Student: The target is a type II toxin-antitoxin system HicB family antitoxin from Blautia: MNYSVILKYSSTDQCYIISVPDLPGCMADGNTPNEAYENIKTVIEEYIEAAHMEDRKIPEPSFGNEL

The starting binder is a nanobody: QVQLVESGGGLVQPRGSLRLSCAASGFSFSVRRMSWYRQAPGKEREMVSTISHKGGNTNYSDSVKGRFTISRDNAKNTVYLHMNSLKPEDTAVYYCNALGMYPAPWGQGTQVTVSS

Folding the sequences together gives this model.
Amino acid sequence: MNYSVILKYSSTDQCYIISVPDLPGCMADGNTPNEAYENIKTVIEEYIEAAHMEDRKIPEPSFGNEL
Amino acid sequence: QVQLVESGGGLVQPRGSLRLSCAASGFSFSVRRMSWYRQAPGKEREMVSTISHKGGNTNYSDSVKGRFTISRDNAKNTVYLHMNSLKPEDTAVYYCNALGMYPAPWGQGTQVTVSS
Repeated sequence: MNYSVILKYSSTDQCYIISVPDLPGCMADGNTPNEAYENIKTVIEEYIEAAHMEDRKIPEPSFGNEL
Repeated sequence: QVQLVESGGGLVQPRGSLRLSCAASGFSFSVRRMSWYRQAPGKEREMVSTISHKGGNTNYSDSVKGRFTISRDNAKNTVYLHMNSLKPEDTAVYYCNALGMYPAPWGQGTQVTVSS
């Protein structure tokens, strides 16, 4: 997995939310940071698979490269 | 192929009850937060309820709190919405959705009509 992720706690949903800035809409949740990370790995794989099936291009990893 | 299929809608009298189902396929249902939305004629689609991937955390819009209950069965890849004390204002097409899907995999929805 080559994409950067952002992990945050959502008080509204009372869980951790993890998102992939370079992949619009690619998100998961978890009750712990580790659970959120395990879930996002599956979500990323399926996000990429769906894009390939629809012949959509996948953005390259670029978030945070200027740090 | 990602698919969400809503069912269980119908015509009911006020104060009646319905149970909606959303059957999911083509993705890892058990790792995803699921949501119900609704869209009344001439209005924007609005969130009704959400449920965490294991079912332990639920949220509801103020308009449905205390009347609707979201639940899920990860063995059946299905999310439910139990609707009680239905009002004419609940008349809408109901849709489920899965977090992390792009574009969002909206199905055709299921119509709920509460007679006045």

Where do they meet?

Tutor: Numbering sequentially along each chain, binder S28, V31 and R32 in CDR1 meet the target helix bearing N39, T42, V43 and E46. Binder R33 and the CDR2 loop face an acidic patch around target D13, D29 and E35. In CDR3, L99 rests on target M27 and A28, and Y102 on target Y47. All structures and binding outcomes here are predictions, with no measurements behind them.

Student: Call the best design so far the parent sequence. How does N57->D + Y102->D compare with it in affinity?

Tutor: It is predicted to fall far short. Binder N57 hydrogen-bonds to the backbone of target D13, and Y102 lies against target Y47, but the variant cannot be placed reliably. Charge repulsion or the missing ring could be responsible.

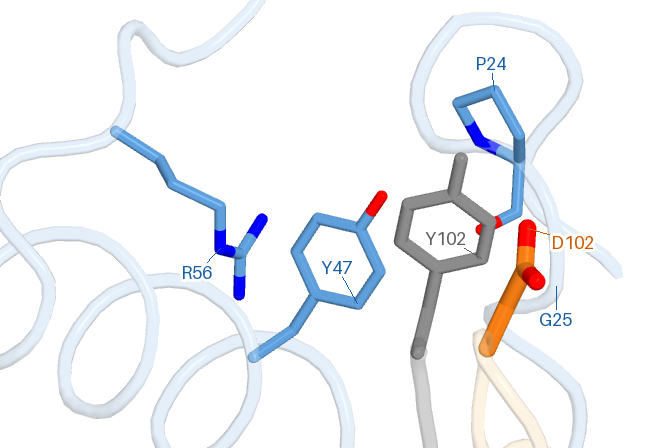
Y102->D near target Y47 and R56, with the old side chain gray, the new one orange and target residues blue. Each close-up shows one of several predicted models, with close polar atoms joined by dashes; the text counts only contacts that most of the models share.

Student: Could N57->T give the binder a tighter hold?

Tutor: No, the modelled hold stays similar. Threonine, also small and polar, keeps both the packing and the backbone hydrogen bond at target D13. The parent sequence stays.

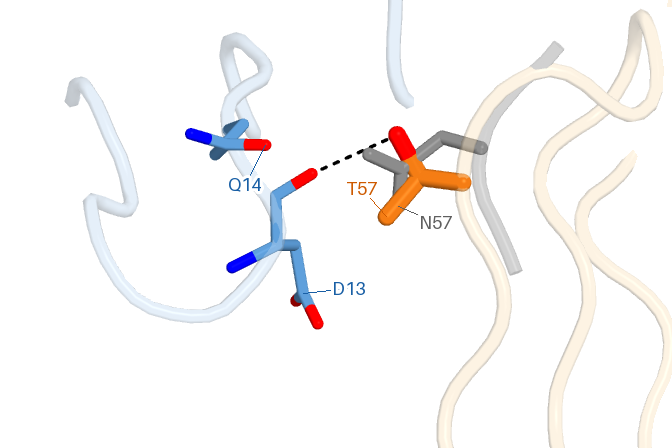
N57->T beside target D13 and Q14.

Student: True or false: S28->L makes a weaker binder.

Tutor: True, it is predicted to be far weaker. Binder S28 hydrogen-bonds to target E46 through backbone and side chain, and with leucine no dependable pose emerges. The lost hydroxyl or added bulk may explain that.

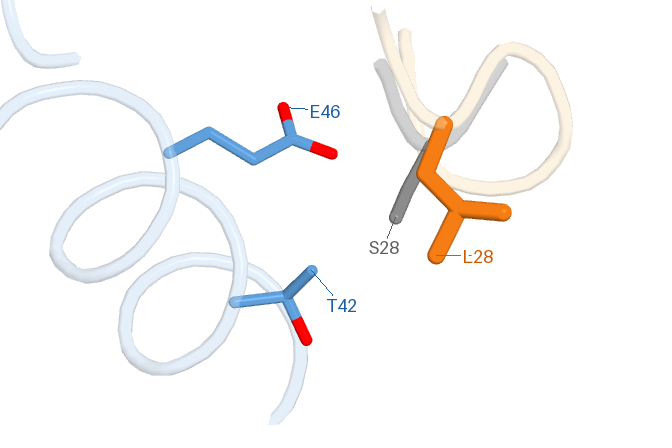
S28->L beside target T42 and E46.

Student: What is your verdict on Y102->F?

Tutor: Neutral; computed binding is flat, and tyrosine stays. Phenylalanine still lies against target Y47 and keeps the backbone hydrogen bond to target R56, so the hydroxyl seems dispensable.

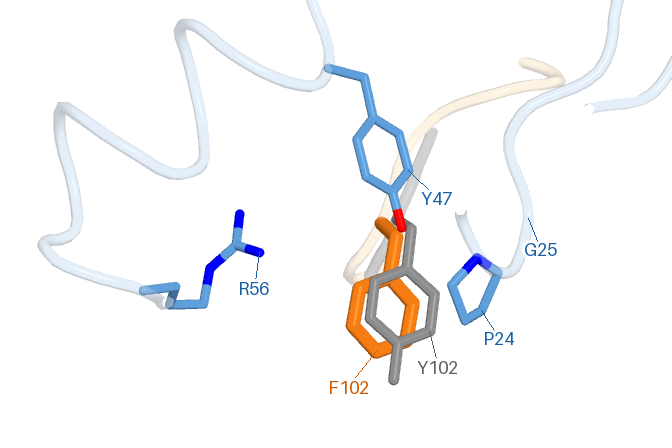
Y102->F near target Y47 and R56.

Student: How does R33->H compare with the parent sequence?

Tutor: Its predicted affinity falls far short. Binder R33 forms salt bridges with target D13 and D29, whereas the variant has no clear placement. Histidine, shorter and mostly uncharged, probably cannot span those acids.

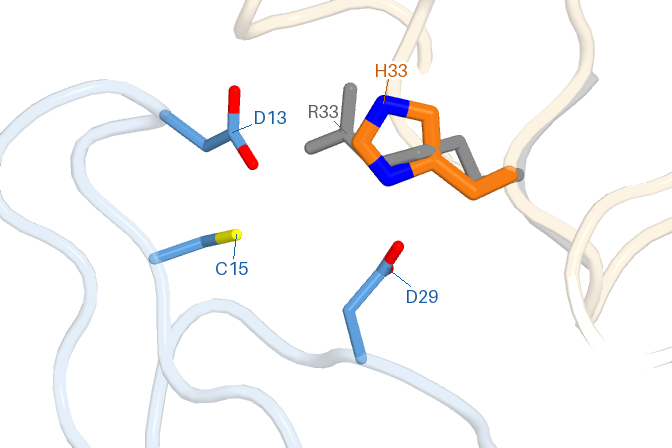
R33->H among target D13, C15 and D29.

Student: Could N57->M tighten the hold?

Tutor: No, the expected hold is similar, so it is not kept. Methionine loses the hydrogen bond to target D13's backbone but lies along D13 and Q14, which may compensate.

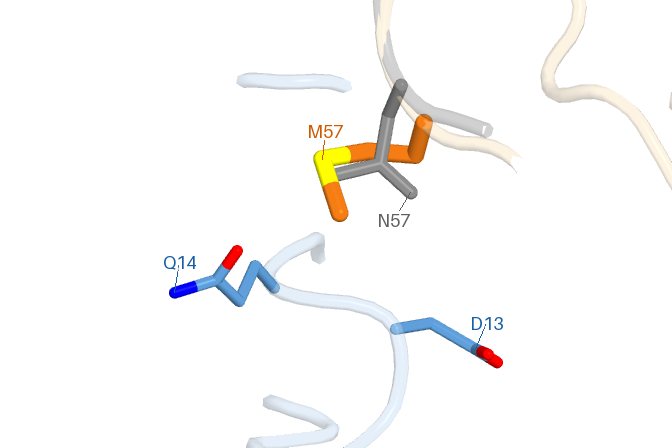
N57->M beside target D13 and Q14.

Student: True or false: H53->S weakens binding.

Tutor: False, predicted binding strengthens, and this becomes the parent sequence. Histidine hydrogen-bonds to target D29, E35 and N39; serine engages D29 through both backbone and side chain. Binder N57 gains packing and a hydrogen bond at target Q14, while binder K54 loses its salt bridge to target E35. The smaller residue may let CDR2 settle more comfortably.

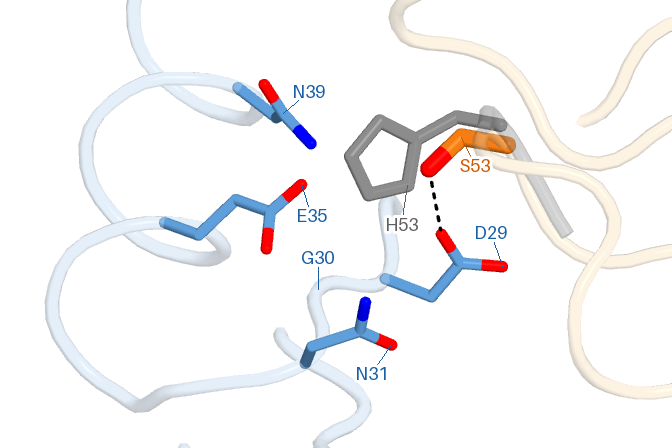
H53->S near target D29, E35 and N39.

Student: What verdict would you give V31->Q + G100->Q?

Tutor: Unfavourable; computed binding drops sharply, with no trustworthy pose. In the parent sequence, V31 rests on target N39 and T42, and G100 grazes target G25, C26, M27, V43 and Y47. Glutamine could crowd either spot, but the effects cannot be separated.

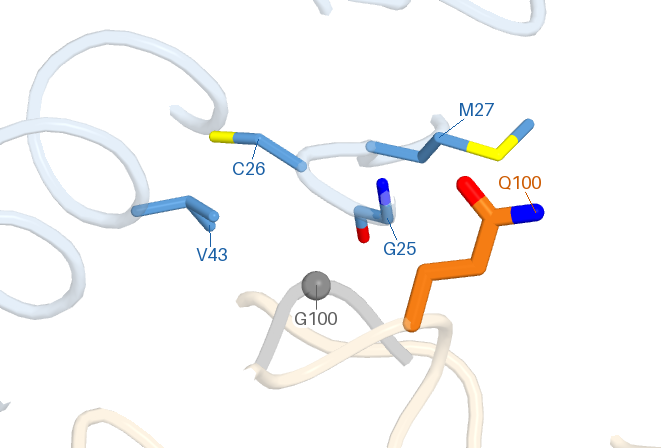
G100->Q laid onto the parent sequence's pose, near target G25, C26, M27 and V43.

Student: How does S28->T + N57->T compare in affinity?

Tutor: It is predicted to outperform the parent sequence, and both substitutions carry forward. Binder T28 keeps the hydrogen bonds to target E46 and adds packing on T42. Binder T57 still touches target D13 and Q14 but loses asparagine's hydrogen bonds to their backbones. N57->T alone is neutral in the starting design, which points toward T28, though the background now differs.

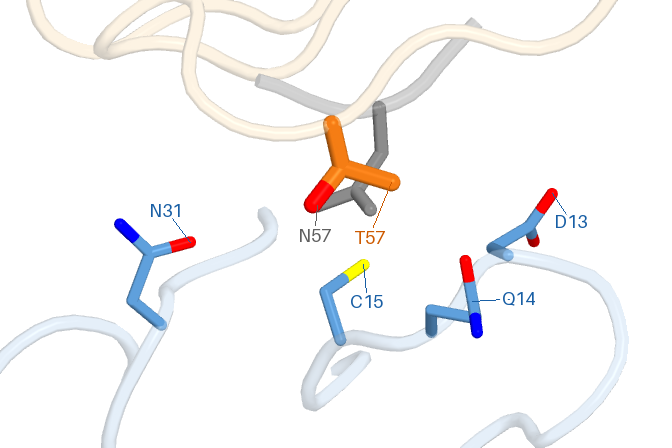
N57->T near target D13, Q14, C15 and N31.

Student: Could S52->T give a tighter hold?

Tutor: No, the modelled hold barely changes, and serine stays. Position 52 only brushes target D29, and with threonine also C15. Small changes elsewhere may cancel: binder T57 gains a hydrogen bond to target D13's backbone, while binder S53 loses one it makes to target N39 in the current parent sequence, and some packing goes too.

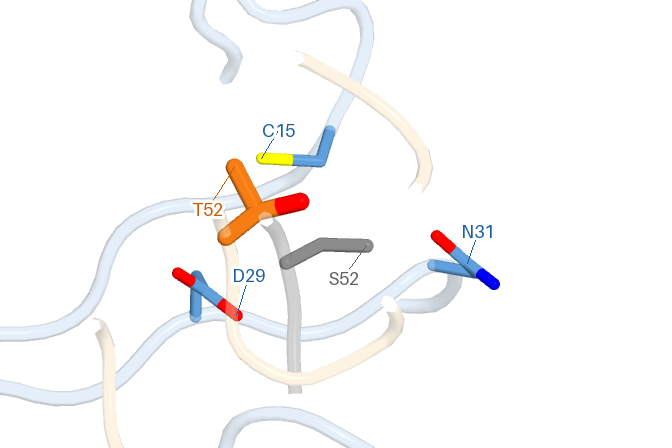
S52->T near target C15, D29 and N31.

Student: True or false: R33->G + Y102->E makes a weaker binder.

Tutor: True, far weaker by prediction, with no reliable placement. Glycine cannot form the salt bridges to target D13 and D29, and glutamate offers target Y47 no ring. Either loss could matter.

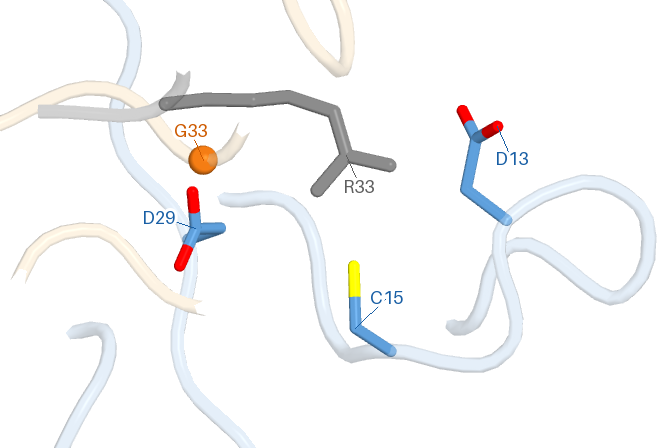
R33->G among target D13, C15 and D29.

Student: What is the verdict on T57->D?

Tutor: Unfavourable; expected binding goes down. Threonine sits against target D13 and Q14, whereas aspartate only skims them, perhaps repelled by D13's like charge.

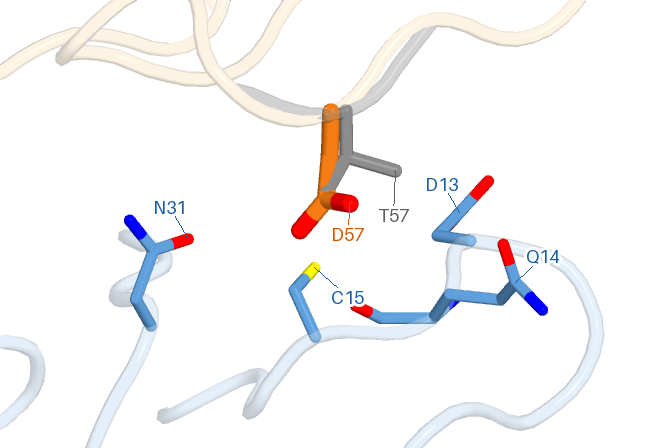
T57->D near target D13, Q14, C15 and N31.

Student: How does G100->K measure up against the parent sequence?

Tutor: Its computed affinity falls far short, and no convincing pose remains. Glycine lightly touches the target surface around G25, C26 and M27. Both variants with a long side chain here fare badly, suggesting there is little room.

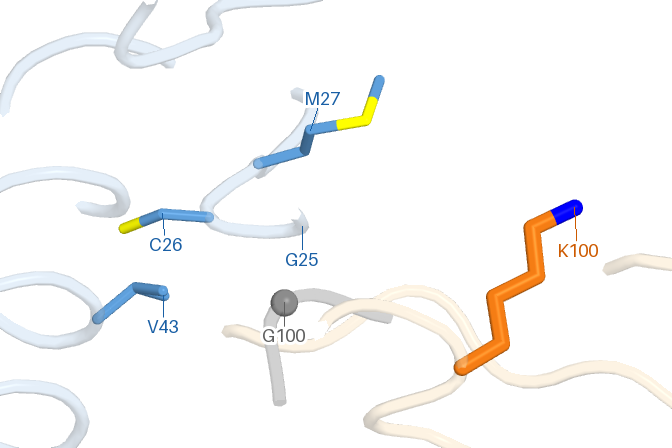
G100->K laid onto the parent sequence's pose, near target G25, C26, M27 and V43.

Student: Could T57->R tighten the hold?

Tutor: No, the predicted hold is looser. Arginine makes only glancing contact with target D13 and Q14. Binder R33 also loses its packing on target D13, and binder S53 its hydrogen bond to target N39. With either charge unfavourable and methionine tolerated, this spot seems to prefer uncharged residues.

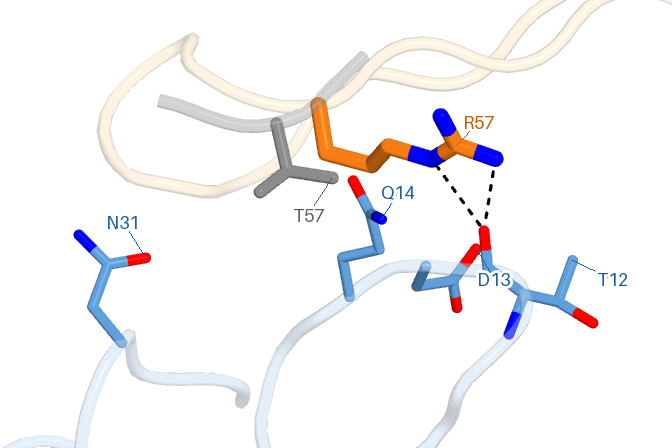
T57->R near target T12, D13, Q14 and N31.

Student: True or false: K54->S weakens binding.

Tutor: False, modelled binding is stronger, and the substitution is kept. Lysine by now only leans on target E35, without a salt bridge, while serine hydrogen-bonds to target N31. Binder T57 gains a hydrogen bond to target D13's backbone, though binder L99 loses its packing on target A28. A short polar residue may fit this loop better.

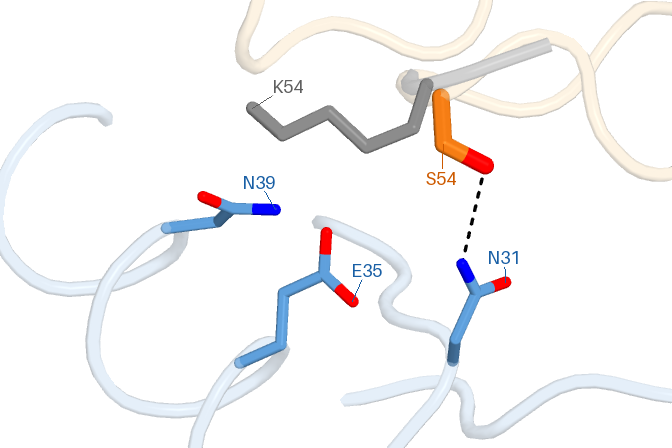
K54->S near target N31, E35 and N39.

Student: What verdict would you give R32->Y?

Tutor: Favourable; predicted binding goes up, and this becomes the parent sequence. Tyrosine keeps the packing on target V43 and replaces the salt bridge to E46 with a hydrogen bond. Binder R33 takes over from L99 against target M27, giving up its packing on D13. A ring may cover the nonpolar V43 better, but the contacts alone do not explain the gain.

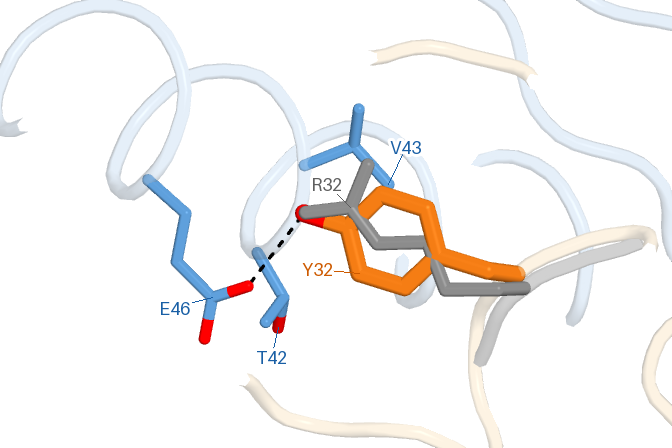
R32->Y beside target T42, V43 and E46.

Student: Which design is best overall?

Tutor: The one with S28->T + R32->Y + H53->S + K54->S + N57->T, predicted to bind far better than the start, with a confidently modelled interface: QVQLVESGGGLVQPRGSLRLSCAASGFTFSVYRMSWYRQAPGKEREMVSTISSSGGTTNYSDSVKGRFTISRDNAKNTVYLHMNSLKPEDTAVYYCNALGMYPAPWGQGTQVTVSS

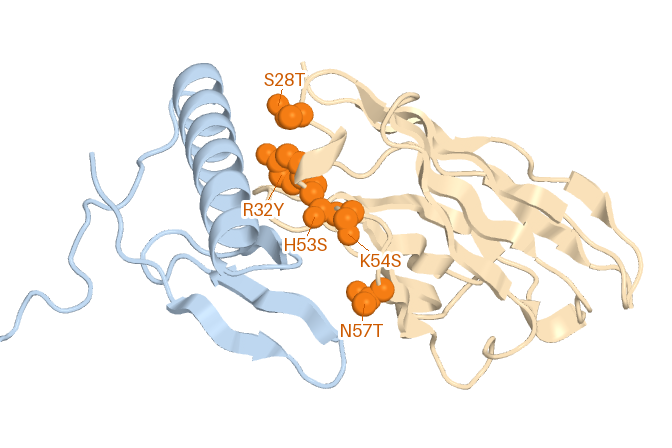
The whole final complex, with the target pale blue, the binder pale orange and the side chains that differ from the start as orange spheres.

Student: So what does this target want from a binder?

Tutor: Along the target helix, the predictions favour a small hydroxyl-bearing residue at binder 28 and tyrosine at 32, both hydrogen-bonding to target E46, with binder V31 packed alongside. At the acidic patch, they favour binder R33 bridging target D13 and D29, serines at 53 and 54 reaching target D29 and N31, and an uncharged residue at 57, which joins binder N59 at target D13. In CDR3, they favour glycine at 100 and an aromatic ring at 102 against target Y47.

They argue against leucine at binder 28, replacing R33, either charge at 57 and long side chains at 100. Acids at 102 also look risky, although they appear only alongside other substitutions.